Client: The target is a bacterial MIP18 family-like domain-containing protein, with this sequence: MNTPKKKIQEIKNQLKQVLDPELKVNIVDLGLVYNIAYDLAQRKVHIQMTLTTIGCPLGPMIEKEVKEKLKDIEGIKEIEVELVWEPAWNQNMITEEGKQQLKFGW

The starting binder is a nanobody: QVQLQESGGGLVQAGGSLRLSCAASGSTSHLLRMGWYRQAPGKQRELVAVIILQIPLYADSVKGRFTISRDNAKNTVYLQMDSLRPEDTAVYYCNAHERGDPYKEYWGQGTQVTVSS

Here is the predicted structure of the unmutated complex.
């Protein structure tokens, strides 16, 4: 049985396969994903995320990749990606794993 | 093409400081990641510090003692090395990666840092 918590963790794990195309680190470990919500009744995922730079032209590419990574998860019928700019992203949002990838993954 | 030239190495007593510079020349507008690696005799080259889009990151062994910075107007990256220890003795290499696909990587020729007890 998939609880909402387990579903959210499954979604987060798939988002770890979505890379920032400049930094080559996944969007979760870069701290770009601010919120993941799953509506059980509507089977809808809402991803609230940002980019490292406002107006980054790669936003549509990242949104497309997010939707591609989530589309095959059981119990999801609709995926919404919302780009937000508040709070502004900063480097303190990068996880320790993200920092390791930035240091050693090149 | 990009060329990297290190400077600022030398001999210093333990507890002292040095500032390394790495000047980039050529087609530098696409350099995404710049940083410093070091290699002591008989050891593998290891990361010291990198700066990516003004985000500085450090190896654990140098945190709090070394500071990396980048002057984009001069296409130069700096490594301020404070509280130097004999184990910091190595050849220090500047490294850069340009953005794009595939990434291109560049290395300097290295500058010797020797820290005496």
């Amino acid at each position: 049985m998939n609880t909402p918590k387990k579903k959210i963790q499954e979604i987060k794990n798939q988002l770890k396969q979505v890379l920032d195309p400049e930094l080559k680190v996944n969007i979760v470990d870069l701290g770009l994903v601010y919120n993941i919500a799953y509506d059980l009744a509507q089977r809808k995922v809402h991803i609230q995320m940002t980019l490292t730079t406002i107006g980054c032209p790669l936003g549509p590419m990242i949104e497309k990749e997010v939707k591609e990574k989530l589309k095959d998860i059981e119990g999801i019928k609709e995926i919404e990606v919302e780009l937000v700019w508040e709070p502004a992203w900063n480097q303190n949002m990068i996880t320790e794993e993200g920092k390791q990838q930035l240091k050693f993954g090149w | 093409q990009v060329q990297l030239q290190e400077s600022g190495g030398g001999l210093v007593q333990a507890g002292g400081s040095l500032r390394l510079s790495c000047a980039a020349s050529g087609s530098t507008s696409h350099l995404l990641r710049m940083g410093w690696y070091r290699q002591a005799p008989g050891k593998q080259r290891e990361l010291v510090a990198v700066i990516i889009l003004q985000i500085p990151l450090y190896a654990d062994s140098v945190k709090g003692r070394f500071t990396i910075s980048r002057d984009n107007a001069k296409n130069t990256v700096y490594l301020q090395m404070d509280s130097l220890r004999p184990e910091d003795t190595a050849v220090y290499y500047c490294n850069a990666h340009e953005r794009g696909d595939p990434y291109k990587e560049y290395w300097g020729q290295g500058t010797q840092v020797t820290v005496s007890s």

Consultant: All the structures and outcomes here are computed, with effects on binding inferred from models of the complex rather than measured.

Client: Numbering each chain sequentially, what does D101P in the nanobody's CDR3 do?

Consultant: It brings a predicted gain and becomes the current lead. Neither aspartate nor proline holds a steady contact here. Elsewhere, though, the binder's Leu32 now rests against target Glu22, and its Tyr103 hydrogen-bonds to the backbone of target Pro21. Proline restricts backbone motion, so it may help by setting the loop's shape.

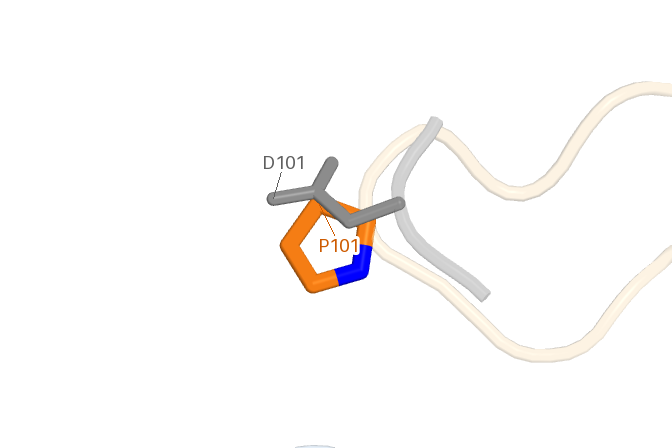
D101P, with the old side chain gray and the new one orange; target residues, blue in close-ups, are too distant to be drawn. The close-ups each come from a single predicted structure, whose polar contacts are dashed; a bond that most other predictions lack is treated as absent in the text.

Client: What about I55G, in CDR2?

Consultant: The design ranks far worse than the current lead. The binder's Ile55 lies against Gln91 in a target helix, whereas glycine makes no lasting contact and the nanobody docks differently. Removing the side chain and loosening the backbone could both unsettle this loop.

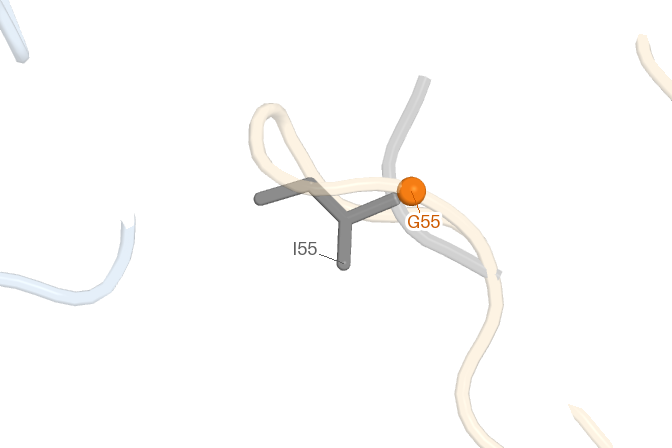
I55G, with the old binder laid onto the new pose and no target residue near enough to draw.

Client: And L57V, in the same loop?

Consultant: That is a large predicted loss. The binder's Leu57 nestles among Lys99, Leu102 and Lys103 on a target helix, where the lysines' hydrocarbon stems can serve as a greasy surface. With valine, the model cannot place the nanobody reliably. The shorter side chain probably fails to span that patch.

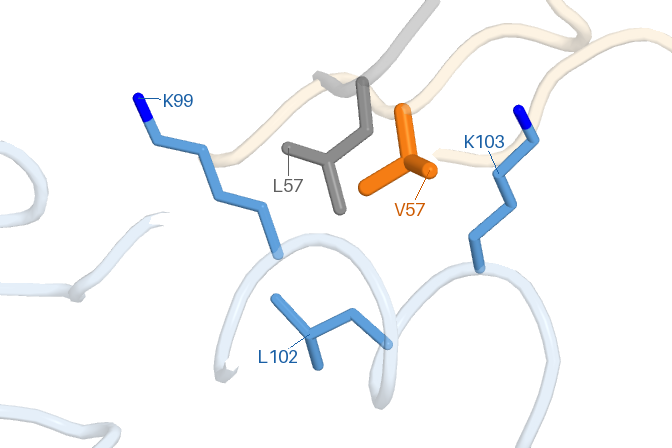
L57V beside target Lys99, Leu102 and Lys103.

Client: How does its neighbor respond to Y58H?

Consultant: The design ranks about level, so the current lead stays. Tyrosine and histidine both hydrogen-bond to target Lys103 through the binder's backbone. That bond needs no particular ring, which may explain the tolerance.

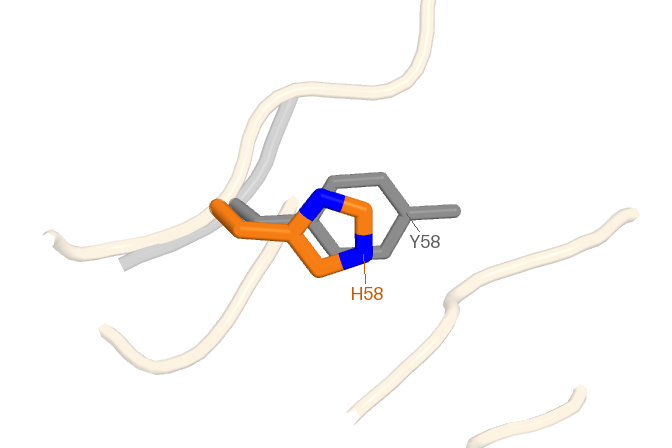
Y58H, with no target residue close enough to be drawn.

Client: What happens with R33M, in CDR1?

Consultant: By the model, it is much less likely to bind. The binder's Arg33 donates hydrogen bonds to the backbone of target Leu102 and Lys103, near the end of their helix, and leans against target Trp106. Methionine is long and flexible, but its side chain cannot donate those bonds, and no dependable arrangement of the complex emerges.

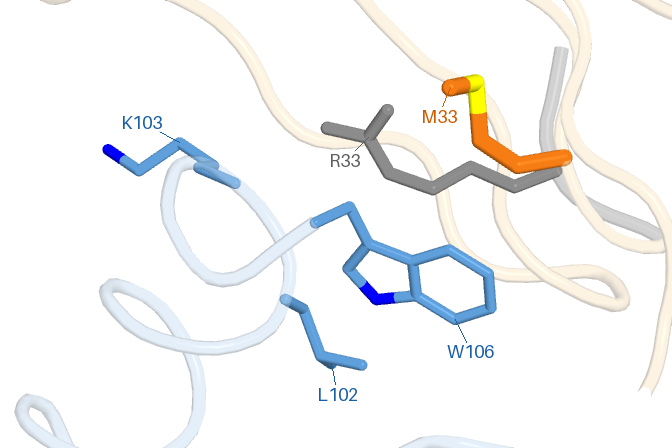
R33M laid onto the earlier design's pose, with target Leu102, Lys103 and Trp106.

Client: Suppose V50Y and I55T go into CDR2 together?

Consultant: The pair scores far below the current lead. The binder's Val50 touches target Lys103 and its Ile55 touches target Gln91, but after the mutations the docking is uncertain. Tyrosine could crowd the helix, while threonine offers less nonpolar surface than isoleucine. Either or both might be responsible.

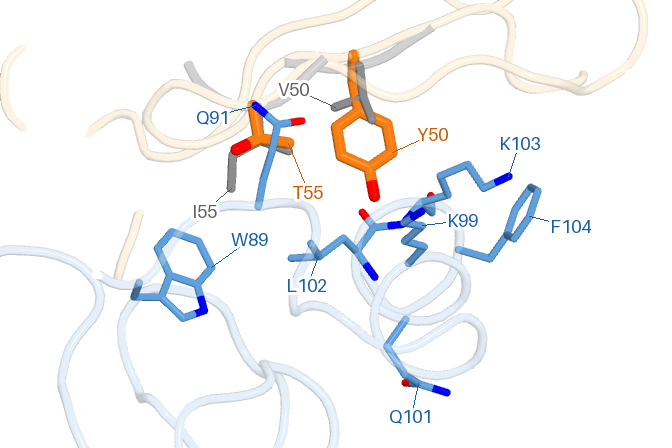
V50Y and I55T laid onto the earlier design's pose, with target residues including Trp89, Gln91 and Lys103.

Client: Back in CDR3, how do G100N and Y103K fare?

Consultant: The modelled interaction gets weaker. The binder's Gly100 grazes target Pro21, and asparagine keeps no stable contact. Its Tyr103 bonds to the Pro21 backbone and lies against target Lys24 and Trp106, while the replacement lysine only brushes Trp106. Farther off, binder Arg33 loses its bond to target Leu102, and binder Ile55 trades target Gln91 for Trp89. The loss cannot be assigned to one mutation.

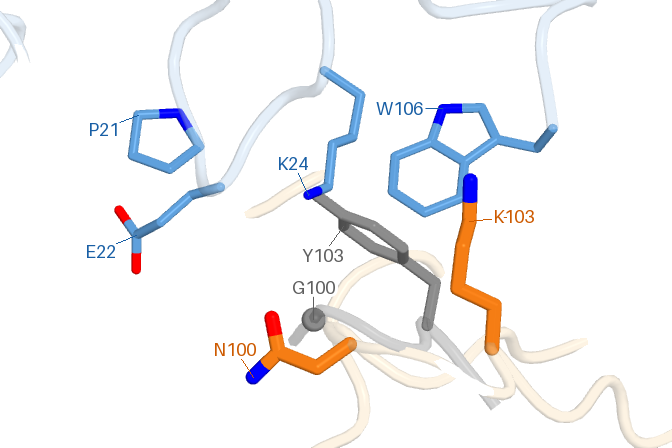
G100N and Y103K near target Pro21, Glu22, Lys24 and Trp106.

Client: What does I52F do in CDR2?

Consultant: It ranks worse than the current lead. Phenylalanine meets the same hydrophobic target residues as isoleucine: Leu23, Leu102 and Trp106. However, binder Leu32 shifts from target Glu22 to Leu23, and binder Val50 leaves target Lys103. The larger ring may displace its neighbors without finding new partners itself.

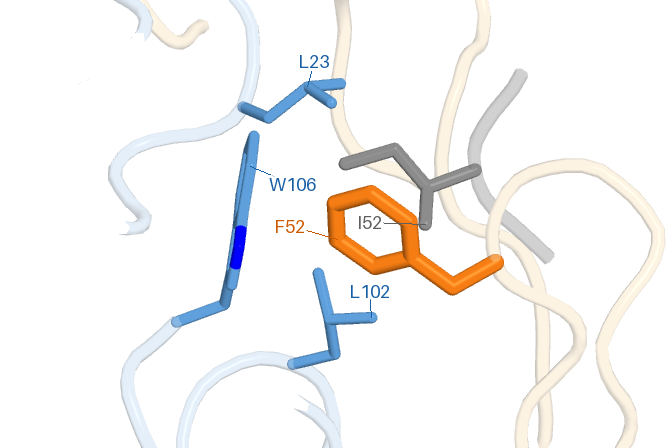
I52F among target Leu23, Leu102 and Trp106.

Client: And P56I, further along that loop?

Consultant: This design is more likely to bind, by the model, and takes over as the current lead, keeping D101P. The binder's Pro56 only skims target Gln91, whereas Ile56 hydrogen-bonds to it through the backbone. Proline lacks a backbone NH, so replacing it may both supply a donor and let the loop resettle. Binder Gln54 also gains a bond to the backbone of target Thr52 and contact with Trp89. Binder Ile55 reaches target Leu23, although binder Val50 parts from target Lys103.

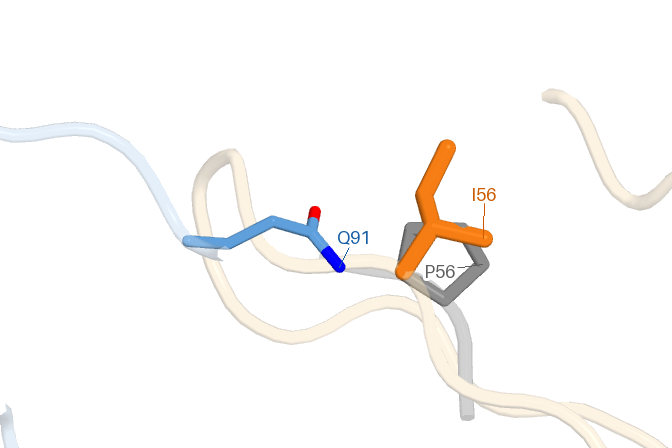
P56I next to target Gln91.

Client: With Ile56 in place, what does L57V do?

Consultant: It again ranks far worse. This time the complex can be modelled, with valine touching target Leu102 and Lys103 but missing Lys99. Binder Leu47 also loses target Phe104, and binder Ile55 loses target Leu102. Binder Lys63 moves away from the like-charged target Lys103, but any relief is apparently too small. Both valine designs suggest that leucine's reach matters.

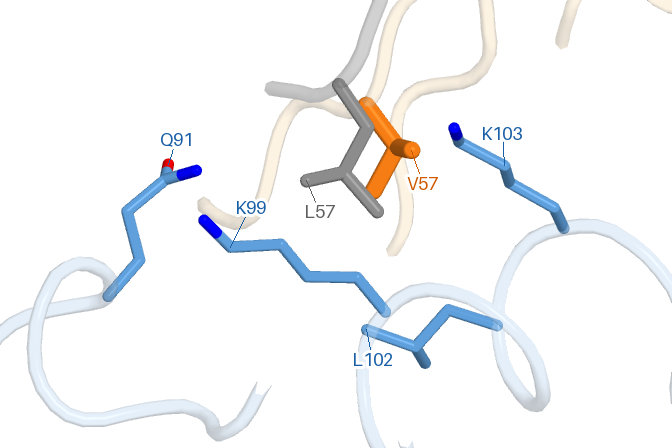
L57V with target Gln91, Lys99, Leu102 and Lys103.

Client: What about Y103S alone, in CDR3?

Consultant: The prediction is essentially unchanged, and the current lead stands. Serine gives up tyrosine's bond to the target Pro21 backbone and only grazes target Lys24 and Trp106. The contacts don't explain why this costs so little. It does suggest that losing tyrosine is not enough to account for the G100N and Y103K result.

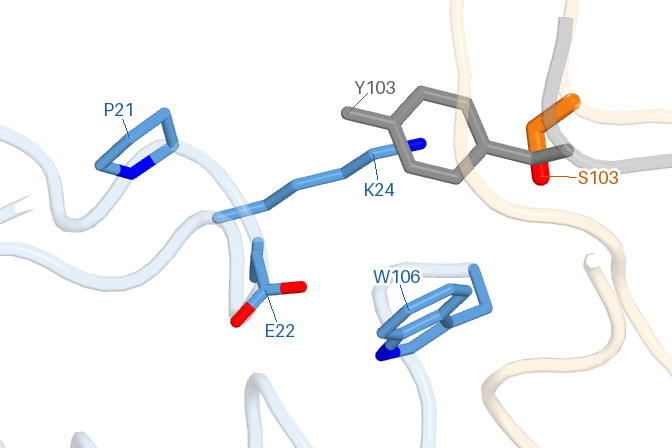
Y103S near target Pro21, Glu22, Lys24 and Trp106.

Client: How about L32H in CDR1 combined with L57R in CDR2?

Consultant: Together they give a large predicted loss. The binder's Leu32 sits against target Glu22 and Trp106, and its Leu57 against Lys99, Leu102 and Lys103. With both replaced, the model finds no convincing fit. Arginine would bring positive charge between the target's lysines, and histidine is more polar than leucine, but their effects cannot be separated.

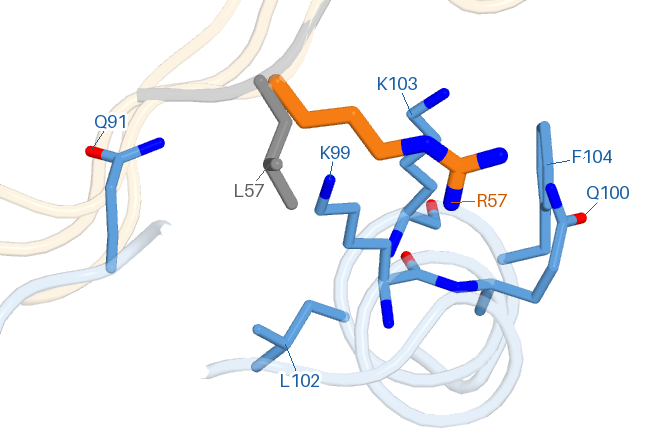
L57R laid onto the earlier design's pose, with target residues including Lys99, Leu102 and Lys103.

Client: What does I52L change?

Consultant: It scores about the same, so Ile52 stays. In the current lead that isoleucine touches target Leu102, while leucine touches Leu23 and Trp106 instead. Binder Leu32 loses target Trp106, and binder Lys63 draws away from target Lys103. These shifts may cancel out. The site seems to accept a similarly sized aliphatic residue more readily than phenylalanine.

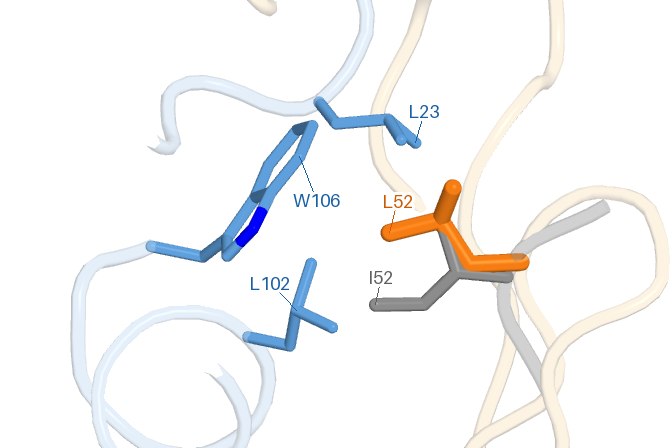
I52L among target Leu23, Leu102 and Trp106.

Client: And the same swap in I55L?

Consultant: The modelled interaction gets much weaker. The binder's Ile55 now fits among target Leu23, Trp89, Gln91, Ile94 and Leu102, a mostly hydrophobic pocket. Leucine misses Ile94 and Leu102, while binder Gln54 loses target Trp89 and binder Leu57 loses target Lys99. Since the isomers differ in where they branch, shape seems to matter as well as greasiness.

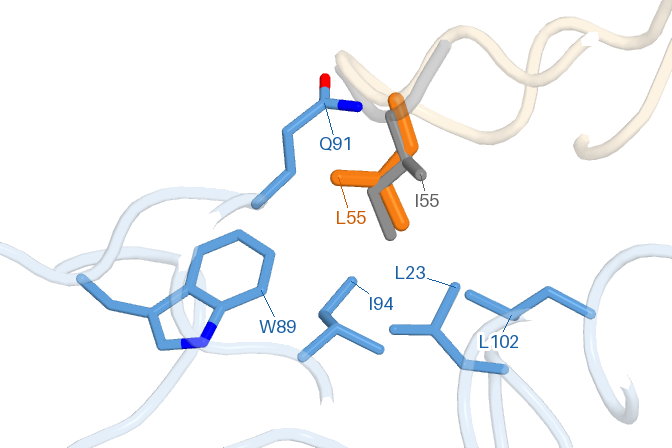
I55L with target Leu23, Trp89, Gln91, Ile94 and Leu102.

Client: In CDR1, what comes of L32V with R33K?

Consultant: The design scores below the current lead. Lysine preserves arginine's bonds to the target Leu102 and Lys103 backbone and its contact with Trp106. Valine keeps target Trp106 but loses Glu22, which binder Leu53 picks up. Binder Gln54 leaves target Trp89, and binder Lys63 moves off target Lys103. Lysine appears able to make the bonds, but either mutation could cause the drop.

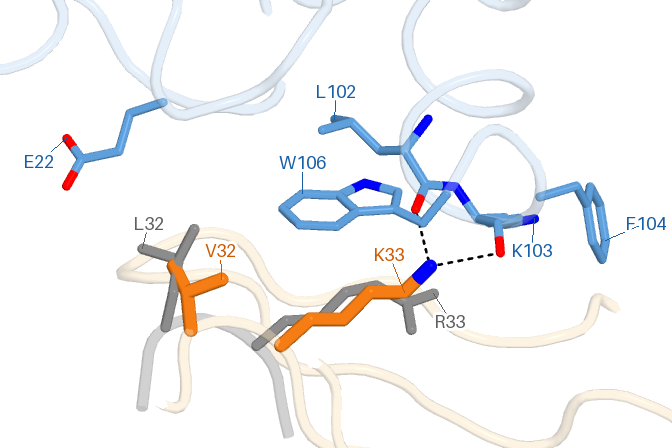
L32V and R33K beside target Glu22, Leu102, Lys103, Phe104 and Trp106.

Client: What does the model make of I55Q?

Consultant: It ranks far worse, with no trustworthy placement of the nanobody. Glutamine would put a polar amide where isoleucine meets target Leu23, Trp89, Ile94 and Leu102. Burying an amide without good hydrogen-bond partners is costly, which may add to a mismatch in shape.

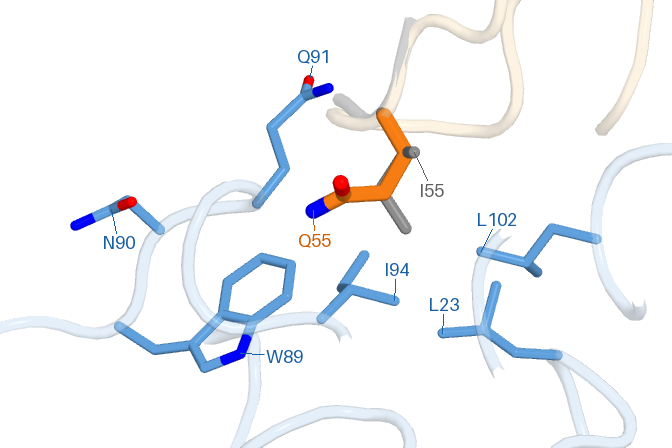
I55Q laid onto the earlier design's pose, with target residues including Leu23, Trp89, Ile94 and Leu102.

Client: And R33F?

Consultant: The predicted loss is large, and the binding mode becomes uncertain. Phenylalanine could in principle stack against target Trp106, but it cannot replace arginine's bonds to the target Leu102 and Lys103 backbone. As with methionine, nonpolar contact alone appears insufficient.

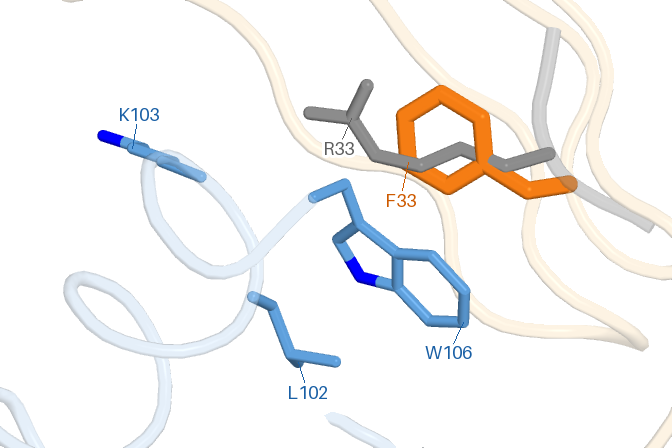
R33F beside target Leu102, Lys103 and Trp106.

Client: What about P102I together with Y103R, in CDR3?

Consultant: The pair ranks better and becomes the current lead. Binder position 102 has no steady contact before or after. Binder Arg103 exchanges tyrosine's bond to target Pro21 for bonds to the backbone of target Leu23 and Gly105. It still lies against target Trp106 and Lys24, despite sharing the lysine's charge. Binder Pro101 adds a backbone bond to that Lys24, while binder Arg33 loses its bond to target Leu102 and binder Ile55 loses target Leu23. Arginine's forked donor group may suit these loops, but removing proline could also reshape CDR3, so the credit belongs to the pair.

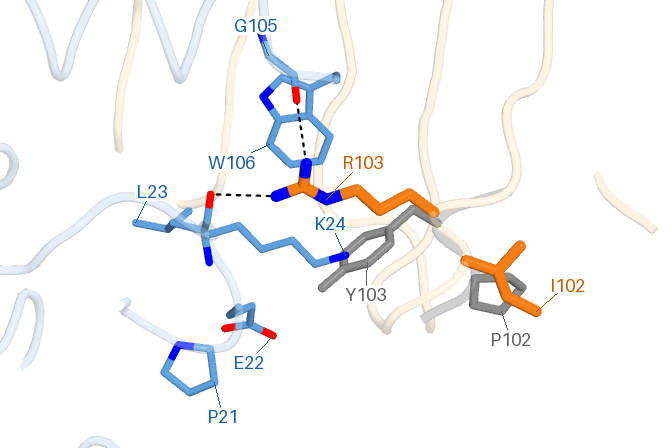
P102I and Y103R with target residues including Leu23, Lys24, Gly105 and Trp106.

Client: Which design is best overall?

Consultant: That one, carrying P56I, D101P, P102I and Y103R. It ranks far better than the start, and its interface is predicted with confidence. Its sequence is: QVQLQESGGGLVQAGGSLRLSCAASGSTSHLLRMGWYRQAPGKQRELVAVIILQIILYADSVKGRFTISRDNAKNTVYLQMDSLRPEDTAVYYCNAHERGPIRKEYWGQGTQVTVSS

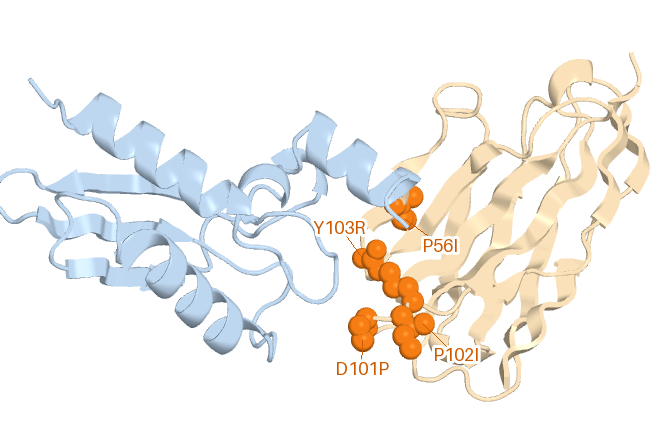
The whole final complex, with the target pale blue, the binder pale orange and side chains that differ from the start as orange spheres.

Client: So what does this target want from a binder?

Consultant: The predictions favor closely fitted hydrophobic side chains in CDR2, supported by hydrogen bonds to the target's backbone. Binder position 55 needs isoleucine's shape against target Trp89, Gln91, Ile94 and Leu102, and position 57 needs leucine's reach along target Lys99, Leu102 and Lys103. Binder position 33 wants a long, positively charged donor for the end of that helix, with arginine the best-supported choice.

Around target Trp106, the models favor keeping binder Leu32 and an isoleucine or leucine at 52. They also favor isoleucine over proline at binder position 56, where the backbone bonds to target Gln91, while position 58 accepts tyrosine or histidine. In CDR3, they prefer Pro101 and the Ile102 and Arg103 pair. Binder Arg99 retains its starting salt bridge to target Glu22, though no mutation tests its importance.

The changes to avoid, by these predictions, are a smaller, polar or differently branched residue at binder position 55, a shorter one at 57, a nonpolar one at 33 and a bulky ring at 52.